Mutating a helical minibinder against a SnoaL-like domain-containing protein

A surface that mixes hydrophobic and charged side chains sets a binder two tasks: to shield the hydrophobic groups from water, and to leave each charge either solvated or paired. The site on this target, a SnoaL-like domain-containing protein, posed both to an 83-residue minibinder. All structures and binding effects described here were inferred by computation, and none was observed experimentally.

Target sequence: MTTQTAQTGQTADLALPGADRPLPDAGLRAARERVVLGHAMAQATGDVDGVLAAFPRGVVYRVLPFEEQPLVRPDQIRGYLEEMARAFPDMEHGVSVVHHTADALILEGTVAGTQAADWRGIPSRGRRMEVPVAVFFHFDGDILVDETIYYDHATAARQLA

Starting binder: SDREELEKVLKEYKELLSPHLNDEQKKLLEEAMEAAREALDTKDYKKLIRAFYKFFNAIKDDNDEAITILLYFVIEVMMIPRR

This is the structural model for those sequences.
Amino acid sequence: MTTQTAQTGQTADLALPGADRPLPDAGLRAARERVVLGHAMAQATGDVDGVLAAFPRGVVYRVLPFEEQPLVRPDQIRGYLEEMARAFPDMEHGVSVVHHTADALILEGTVAGTQAADWRGIPSRGRRMEVPVAVFFHFDGDILVDETIYYDHATAARQLA
Amino acid sequence: SDREELEKVLKEYKELLSPHLNDEQKKLLEEAMEAAREALDTKDYKKLIRAFYKFFNAIKDDNDEAITILLYFVIEVMMIPRR
């Protein structure tokens, strides 16, 4: 039966995001955690190749609200990591909650650091920020597809002013 | 104190990890633990993160359970100064 014959090409059948997909079992959770741990430590040590290796299908890395376009090239990832290392050489991440969903591993926590260089239009005054962050690691099975970081830029800007 | 909390965490995770490790991997774990002690005193976590990464790379292909234990170990150590 062709349920969309009269509208073929105009509207595709949409899969509801996450509908009826099972939560990951212990094995899949561990596989995803291994990917995230390795990726996070590569990022924290400035190992760009290690960061990229976490994305077998190519990197897709979003930092919201500041970056409207995803970072999808190695030079963009290196530039981002170098920018963060210059601006906050003592940056620390605190993880308060880890969520496993059907397709995502989500970290809730904080990011903190002392500003040492101008950052995202904010002149350095040597002040410390500590702001909430949420990081969504989207998976297809155990394959990391993209990473989306949501951070509270308005609060960071106020703390750094 | 943060030092007392750190030593508690180090002892607990050494016990949890050791059954999964060979002698070289145990040496790398000890290096990470010493780096954690230094980081608490200096407030500079770069050496610690590098030691964790070295240890991770030494175990990552061998034992999924050890990787999961390492994840919680990293989280627990890094949370101490935020308490």

In the starting model, helices 3 and 4 of the binder covered target Leu37 and Met41, while polar contacts reached target Arg34, Asp47 and Glu92. Each mutant was made from the parent sequence, meaning the best binder up to that point.

1. The first mutant combined Tyr53Asn, Leu70Phe and Arg82Gln. Binder Tyr53 had rested on target Met41, Ala42 and Thr45 and hydrogen-bonded to Asp47, while Leu70 touched target Leu37 and Arg82 paired with target Glu92. The mutant was predicted to bind worse and was dropped. Asn53 reached only Met41, Phe70 stayed on Leu37, and Gln82 hydrogen-bonded to target Thr110. The shorter reach at position 53 probably contributed.

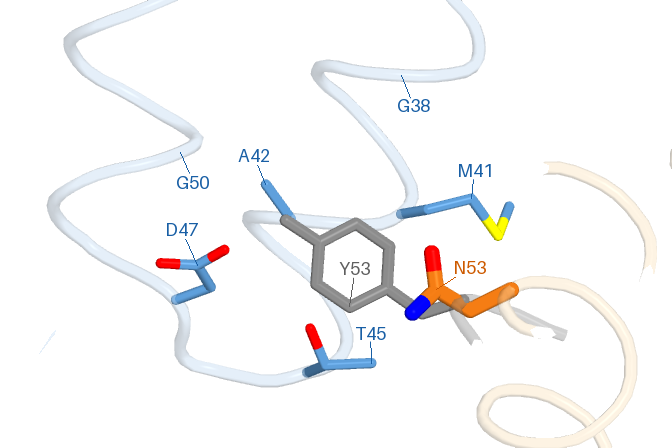
Tyr53Asn near target Met41, Ala42, Thr45 and Asp47, with the old side chain in gray, the new in orange and target residues in blue. The close-ups each come from a single predicted structure, whose polar contacts are dashed; a bond that most other predictions lack is treated as absent in the text.

2. Phe52Met and Tyr72Glu replaced rings that only grazed target Met41 and Glu33, respectively. The modelled interaction got weaker, and the parent sequence stood. Met52 packed against Met41, but Glu72 found no stable partner. Losing aromatic bulk, or adding an acid near Glu33, may have outweighed the new packing.

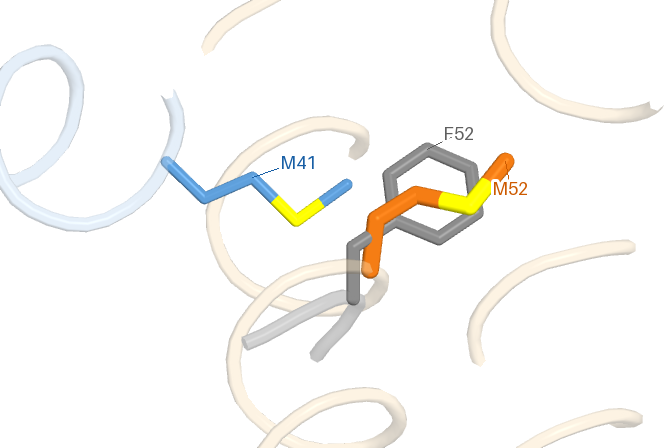
Phe52Met beside target Met41.

3. Tyr45Arg changed a loop residue with no lasting target contact, and Tyr53Arg changed the ring lying across target Met41, Ala42, Thr45 and Asp47. The result was a predicted gain, and this mutant became the parent sequence. Arg45 formed a salt bridge with target Glu92, which binder Arg82 gave up. Arg53 still covered Met41 and Ala42, hydrogen-bonded to Thr45 and formed a salt bridge with Asp47. Arginine plausibly suited these sites because its long stem can pack while its charged tip meets an acid, although neither mutation was tested alone.

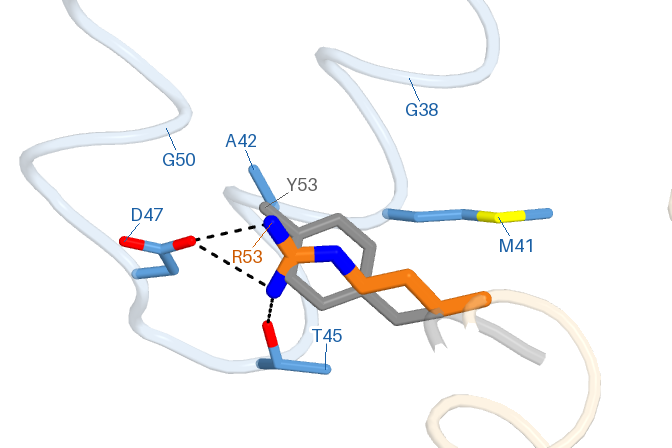
Tyr53Arg among target Met41, Ala42, Thr45 and Asp47.

4. Arg45Asn, Phe52Gly and Leu71Lys altered, in turn, the partner of target Glu92, a ring now lying on target Met41, and a leucine against target Glu33 and Leu37. Predicted affinity decreased sharply, and the mutant was discarded. The binder could not be placed reliably, so its new contacts were unknown. Removing a salt bridge, putting flexible glycine in a helix and bringing a charge to a hydrophobic patch could each have been costly.

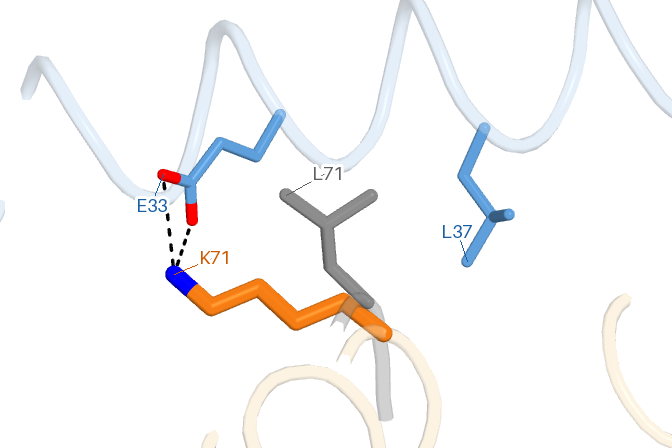
Leu71Lys with target Glu33 and Leu37.

5. Ser1Met changed the binder's first residue, which had no steady hold on the target, and Arg50Lys changed one that brushed target Thr45. Together they were predicted to weaken binding and were not kept. Neither new side chain engaged the target, and binder Arg82 lost a hydrogen bond to target Thr110 and a salt bridge with target Glu130. The contacts at the mutated positions offered little explanation.

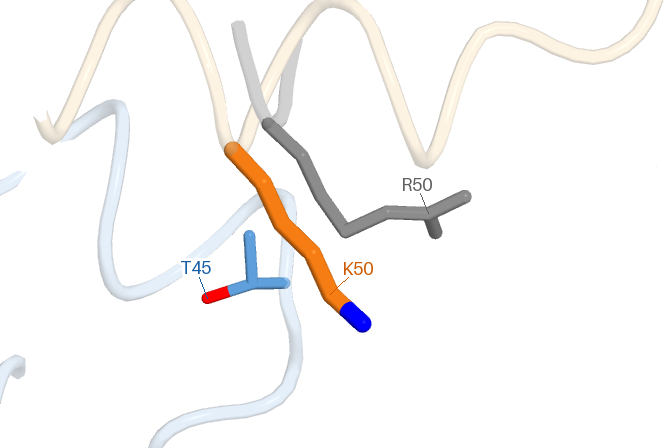
Arg50Lys near target Thr45.

6. The next mutant carried Ile49Gln and Arg82His. Binder Ile49 had lightly touched target Met41, Ala44 and Thr45, while Arg82 lay on target Gly94, bonded to Thr110 and Glu130, and sat near the like charge of Arg128. A large predicted loss left the parent sequence in place. Gln49 packed on Ala44, and His82 hydrogen-bonded to target Glu92. A polar amide may have suited the hydrophobic surroundings of position 49 poorly, and histidine probably lacked the reach and charge of arginine.

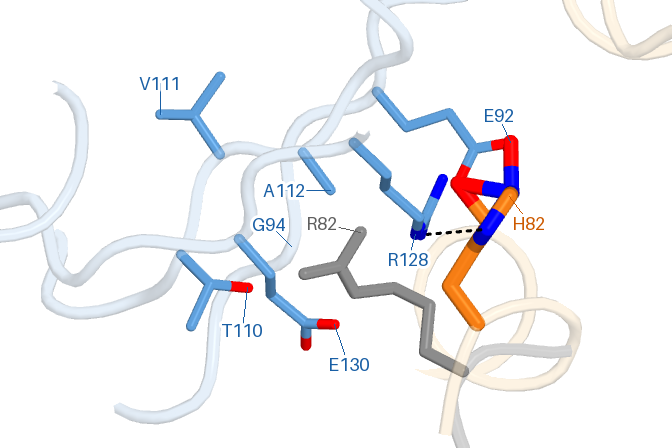
Arg82His with target Glu92, Gly94, Thr110, Arg128 and Glu130.

7. Thr42Ser, Arg50Lys and Met79Lys came together. Binder Thr42 had no regular target contact, Arg50 skimmed target Thr45, and Met79 rested on target Gly94. This mutant was predicted to bind better and became the parent sequence. Ser42 remained free, Lys50 skimmed Thr45, and Lys79 just reached target Val95, none of which explained the gain. Binder Arg82 lost the same contacts as in mutant 5, suggesting that their loss alone had not decided that earlier outcome.

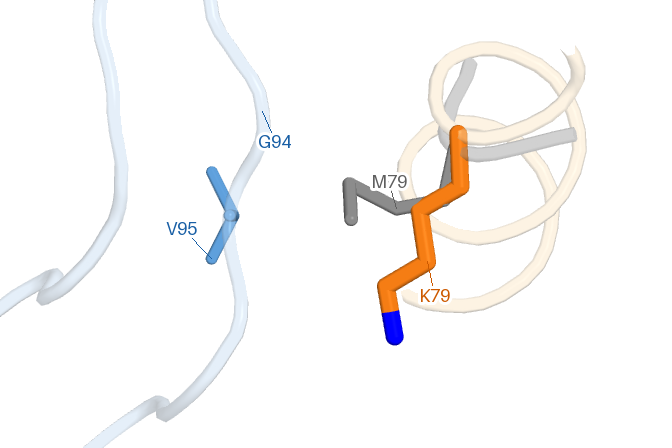
Met79Lys beside target Gly94 and Val95.

8. Arg45Trp, Leu71Val and Lys79Glu acted on the salt bridge with target Glu92, the packing on target Glu33 and Leu37, and the faint contact with target Val95. The modelled interaction got much weaker, and none was retained. Trp45 scarcely met Glu92, Val71 kept both neighbors, and Glu79 hydrogen-bonded to the backbone of Val95. Binder Phe52 and Tyr72 came away from target Met41 and Val98, respectively. The new hydrogen bond apparently could not offset the lost charge pair and packing.

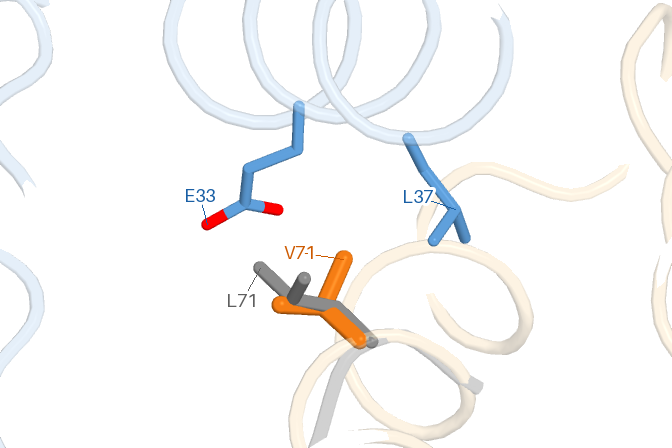
Leu71Val against target Glu33 and Leu37.

9. Lys8Glu changed a helix 1 residue outside the interface, and Thr68Glu replaced a hydrogen-bond partner of target Glu33. Predicted affinity decreased, so the parent sequence was kept. Glu8 made no lasting contact, while Glu68 lay against Glu33 without the hydrogen bond. Repulsion between the neighboring carboxylates was the likeliest cause.

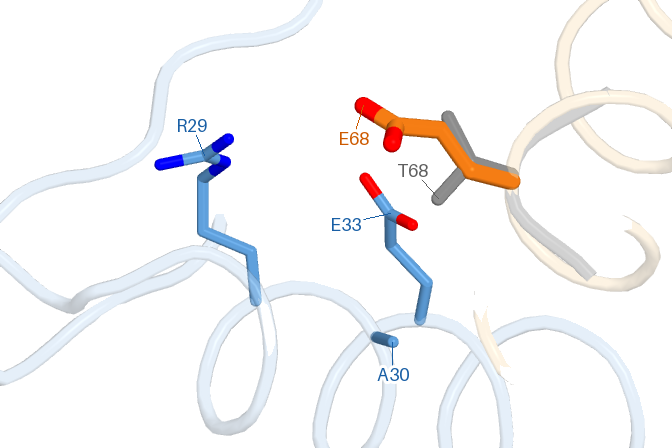
Thr68Glu near target Arg29, Ala30 and Glu33.

10. Lys50Gln, Phe56Tyr and Lys60Thr all fell in helix 3. Binder Lys50 had grazed target Thr45, Phe56 had covered target Arg34, Leu37, Gly38 and Met41, and Lys60 had met Arg34 through packing and a backbone hydrogen bond. The mutant was predicted to bind far worse and was set aside. Gln50 still grazed Thr45, and Tyr56 kept the ring's contacts while hydrogen-bonding to the backbone of Arg34, but Thr60 hardly reached that arginine. The loosened hold at position 60, or the cost of burying a hydroxyl at 56, may have been responsible.

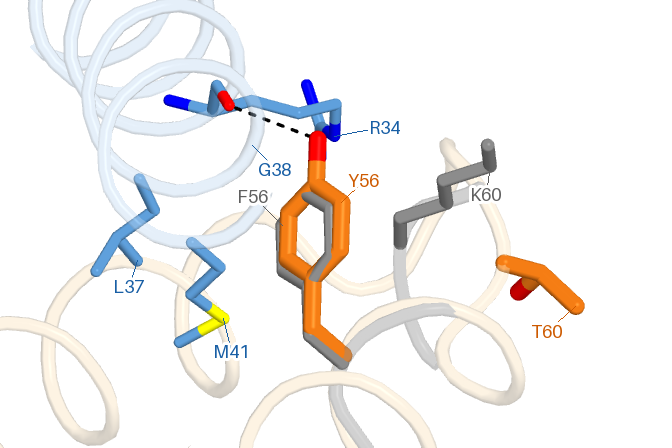
Phe56Tyr and Lys60Thr with target Arg34, Leu37, Gly38 and Met41.

11. Leu71Met, Ile75Val and Lys79Val ran along helix 4, where Leu71 met target Glu33 and Leu37, Ile75 rested on target Val95, and Lys79 brushed the same valine. They were predicted to weaken binding greatly and were not carried forward. All these contacts persisted, and Met71 also reached target Val98, so the contacts did not account for the loss. Two added valines, which favor helices poorly, might have played a part.

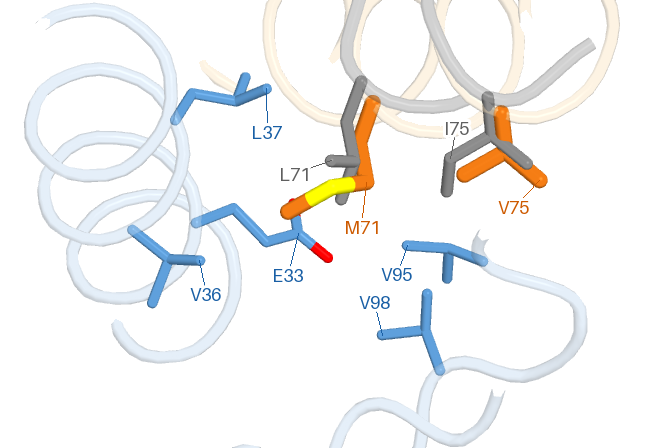
Leu71Met and Ile75Val with target Glu33, Leu37, Val95 and Val98.

12. Phe52Leu replaced the ring on target Met41, and Lys60Arg replaced the lysine against target Arg34. Predicted binding was essentially unchanged, and the parent sequence stayed. Leu52 touched Met41 only lightly, whereas Arg60 preserved both the packing and the backbone hydrogen bond. Position 60 seemed to accept either long basic side chain, and position 52 a smaller hydrophobic one, though opposing effects could have cancelled.

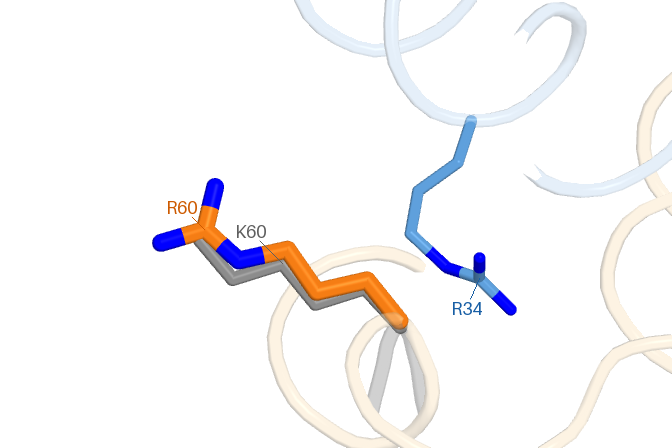
Lys60Arg beside target Arg34.

13. Thr68Glu was next paired with Glu76Asp. Binder Thr68 had hydrogen-bonded to target Glu33, and Glu76 had no settled partner on the target. The outcome was a predicted loss, and the pair was dropped. Asp76 stayed unengaged, Glu68 again sat close to Glu33, and binder Leu71 slipped off target Leu37. A second loss with a different companion mutation strengthened the case for charge repulsion.

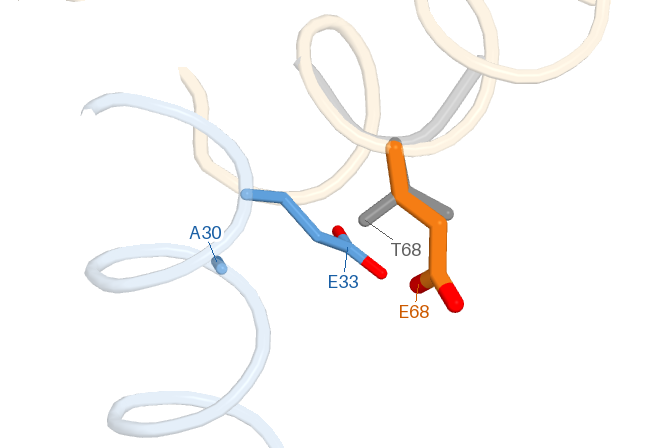
Thr68Glu with target Ala30 and Glu33.

14. Arg45Lys, Thr68Arg and Lys79Trp changed the residues that paired with target Glu92, hydrogen-bonded to target Glu33 and skimmed target Val95. Predicted affinity decreased steeply, leaving the parent sequence as it was. Lys45 kept the salt bridge without the packing, Arg68 paired with Glu33 but approached target Arg29, and Trp79 lay on target His93 and Gly94. Binder Val74 gained contact with target Met41 as Phe56 lost it, and binder Tyr72 left target Val98. Disturbed packing and repulsion from Arg29 may have outweighed the added salt bridge.

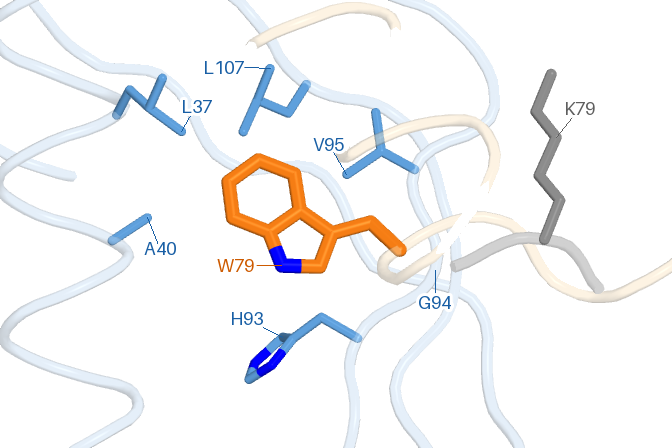
Lys79Trp near target His93, Gly94 and Val95, with the old binder laid onto the new pose.

15. Ile49Thr, Lys60Arg and Arg82Lys altered contacts with target Ala44, Arg34 and Glu92, with which binder Arg82 was once more paired. The modelled interaction got weaker, and the mutant was not kept. Thr49 touched target Ala44 and Thr45, Arg60 retained only the backbone hydrogen bond, and Lys82 had no stable partner. Since Lys60Arg had appeared tolerable in mutant 12, the lost salt bridge or the greater polarity at position 49 seemed the likelier cause.

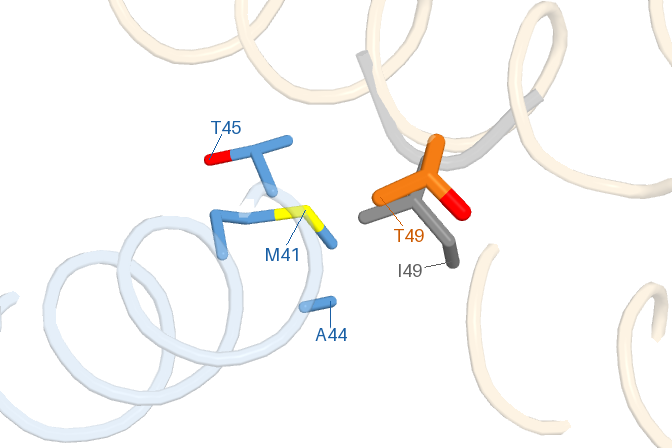
Ile49Thr among target Met41, Ala44 and Thr45.

16. Arg53Lys, Thr68Tyr and Ile75Trp were combined. Binder Arg53 had spanned target Met41, Ala42, Thr45 and Asp47, while Thr68 bonded to target Glu33 and Ile75 lay on target Val95. The mutant was predicted to bind much worse and was discarded. The binder shifted on the target: Lys53 kept only the salt bridge with Asp47, Tyr68 met target Glu33 and Val98, and Trp75 reached target Ala40, Ala44 and His93. Despite new packing along helix 4, binder Arg45 lost target Glu92 and Phe56 lost target Arg34. The two large rings may have levered the binder out of position.

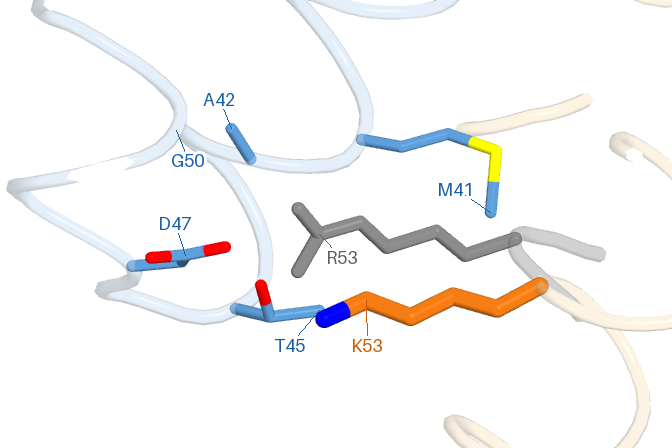
Arg53Lys with target Met41, Ala42, Thr45 and Asp47.

The best design overall was mutant 7, which carried Tyr45Arg and Tyr53Arg from mutant 3 together with Thr42Ser, Arg50Lys and Met79Lys. It was predicted to bind far better than the starting binder, and its interface was modelled with confidence.

Final binder: SDREELEKVLKEYKELLSPHLNDEQKKLLEEAMEAAREALDSKDRKKLIKAFRKFFNAIKDDNDEAITILLYFVIEVMKIPRR

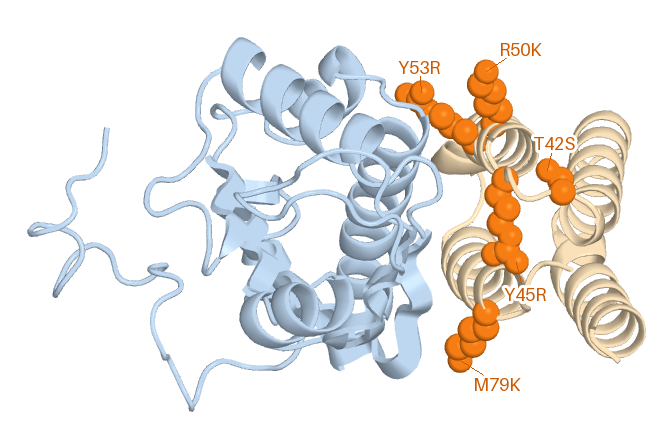
The final complex, with the target in pale blue, the binder in pale orange and the side chains that differ from the start as orange spheres.

The predictions favored a hydrophobic center, with binder Phe52, Phe56, Leu70 and Leu71 covering the patch formed by target Leu37 and Met41. Binder Ile49, Tyr72 and Ile75 extended it to target Ala44, Val98 and Val95, respectively. Around this center they favored arginine at binder positions 45 and 82 for target Glu92, and at 53 for target Asp47. They also favored Asp64 and a long side chain at 60 against target Arg34, and a small, neutral hydrogen-bond donor at 68 for target Glu33. Lysine was the preferred residue among those tried at 79, for reasons the contacts did not reveal.

Because every mutant carried several mutations, these preferences remained inferences. The predictions argued most directly against an acid at binder position 68, and more tentatively against shortening the interface arginines, adding polar groups at 49, 56 or 71, and placing large rings at 68, 75 or 79. They favored pairing the target's charges while preserving the existing packing, since an extra hydrogen bond or salt bridge did not ensure a predicted gain.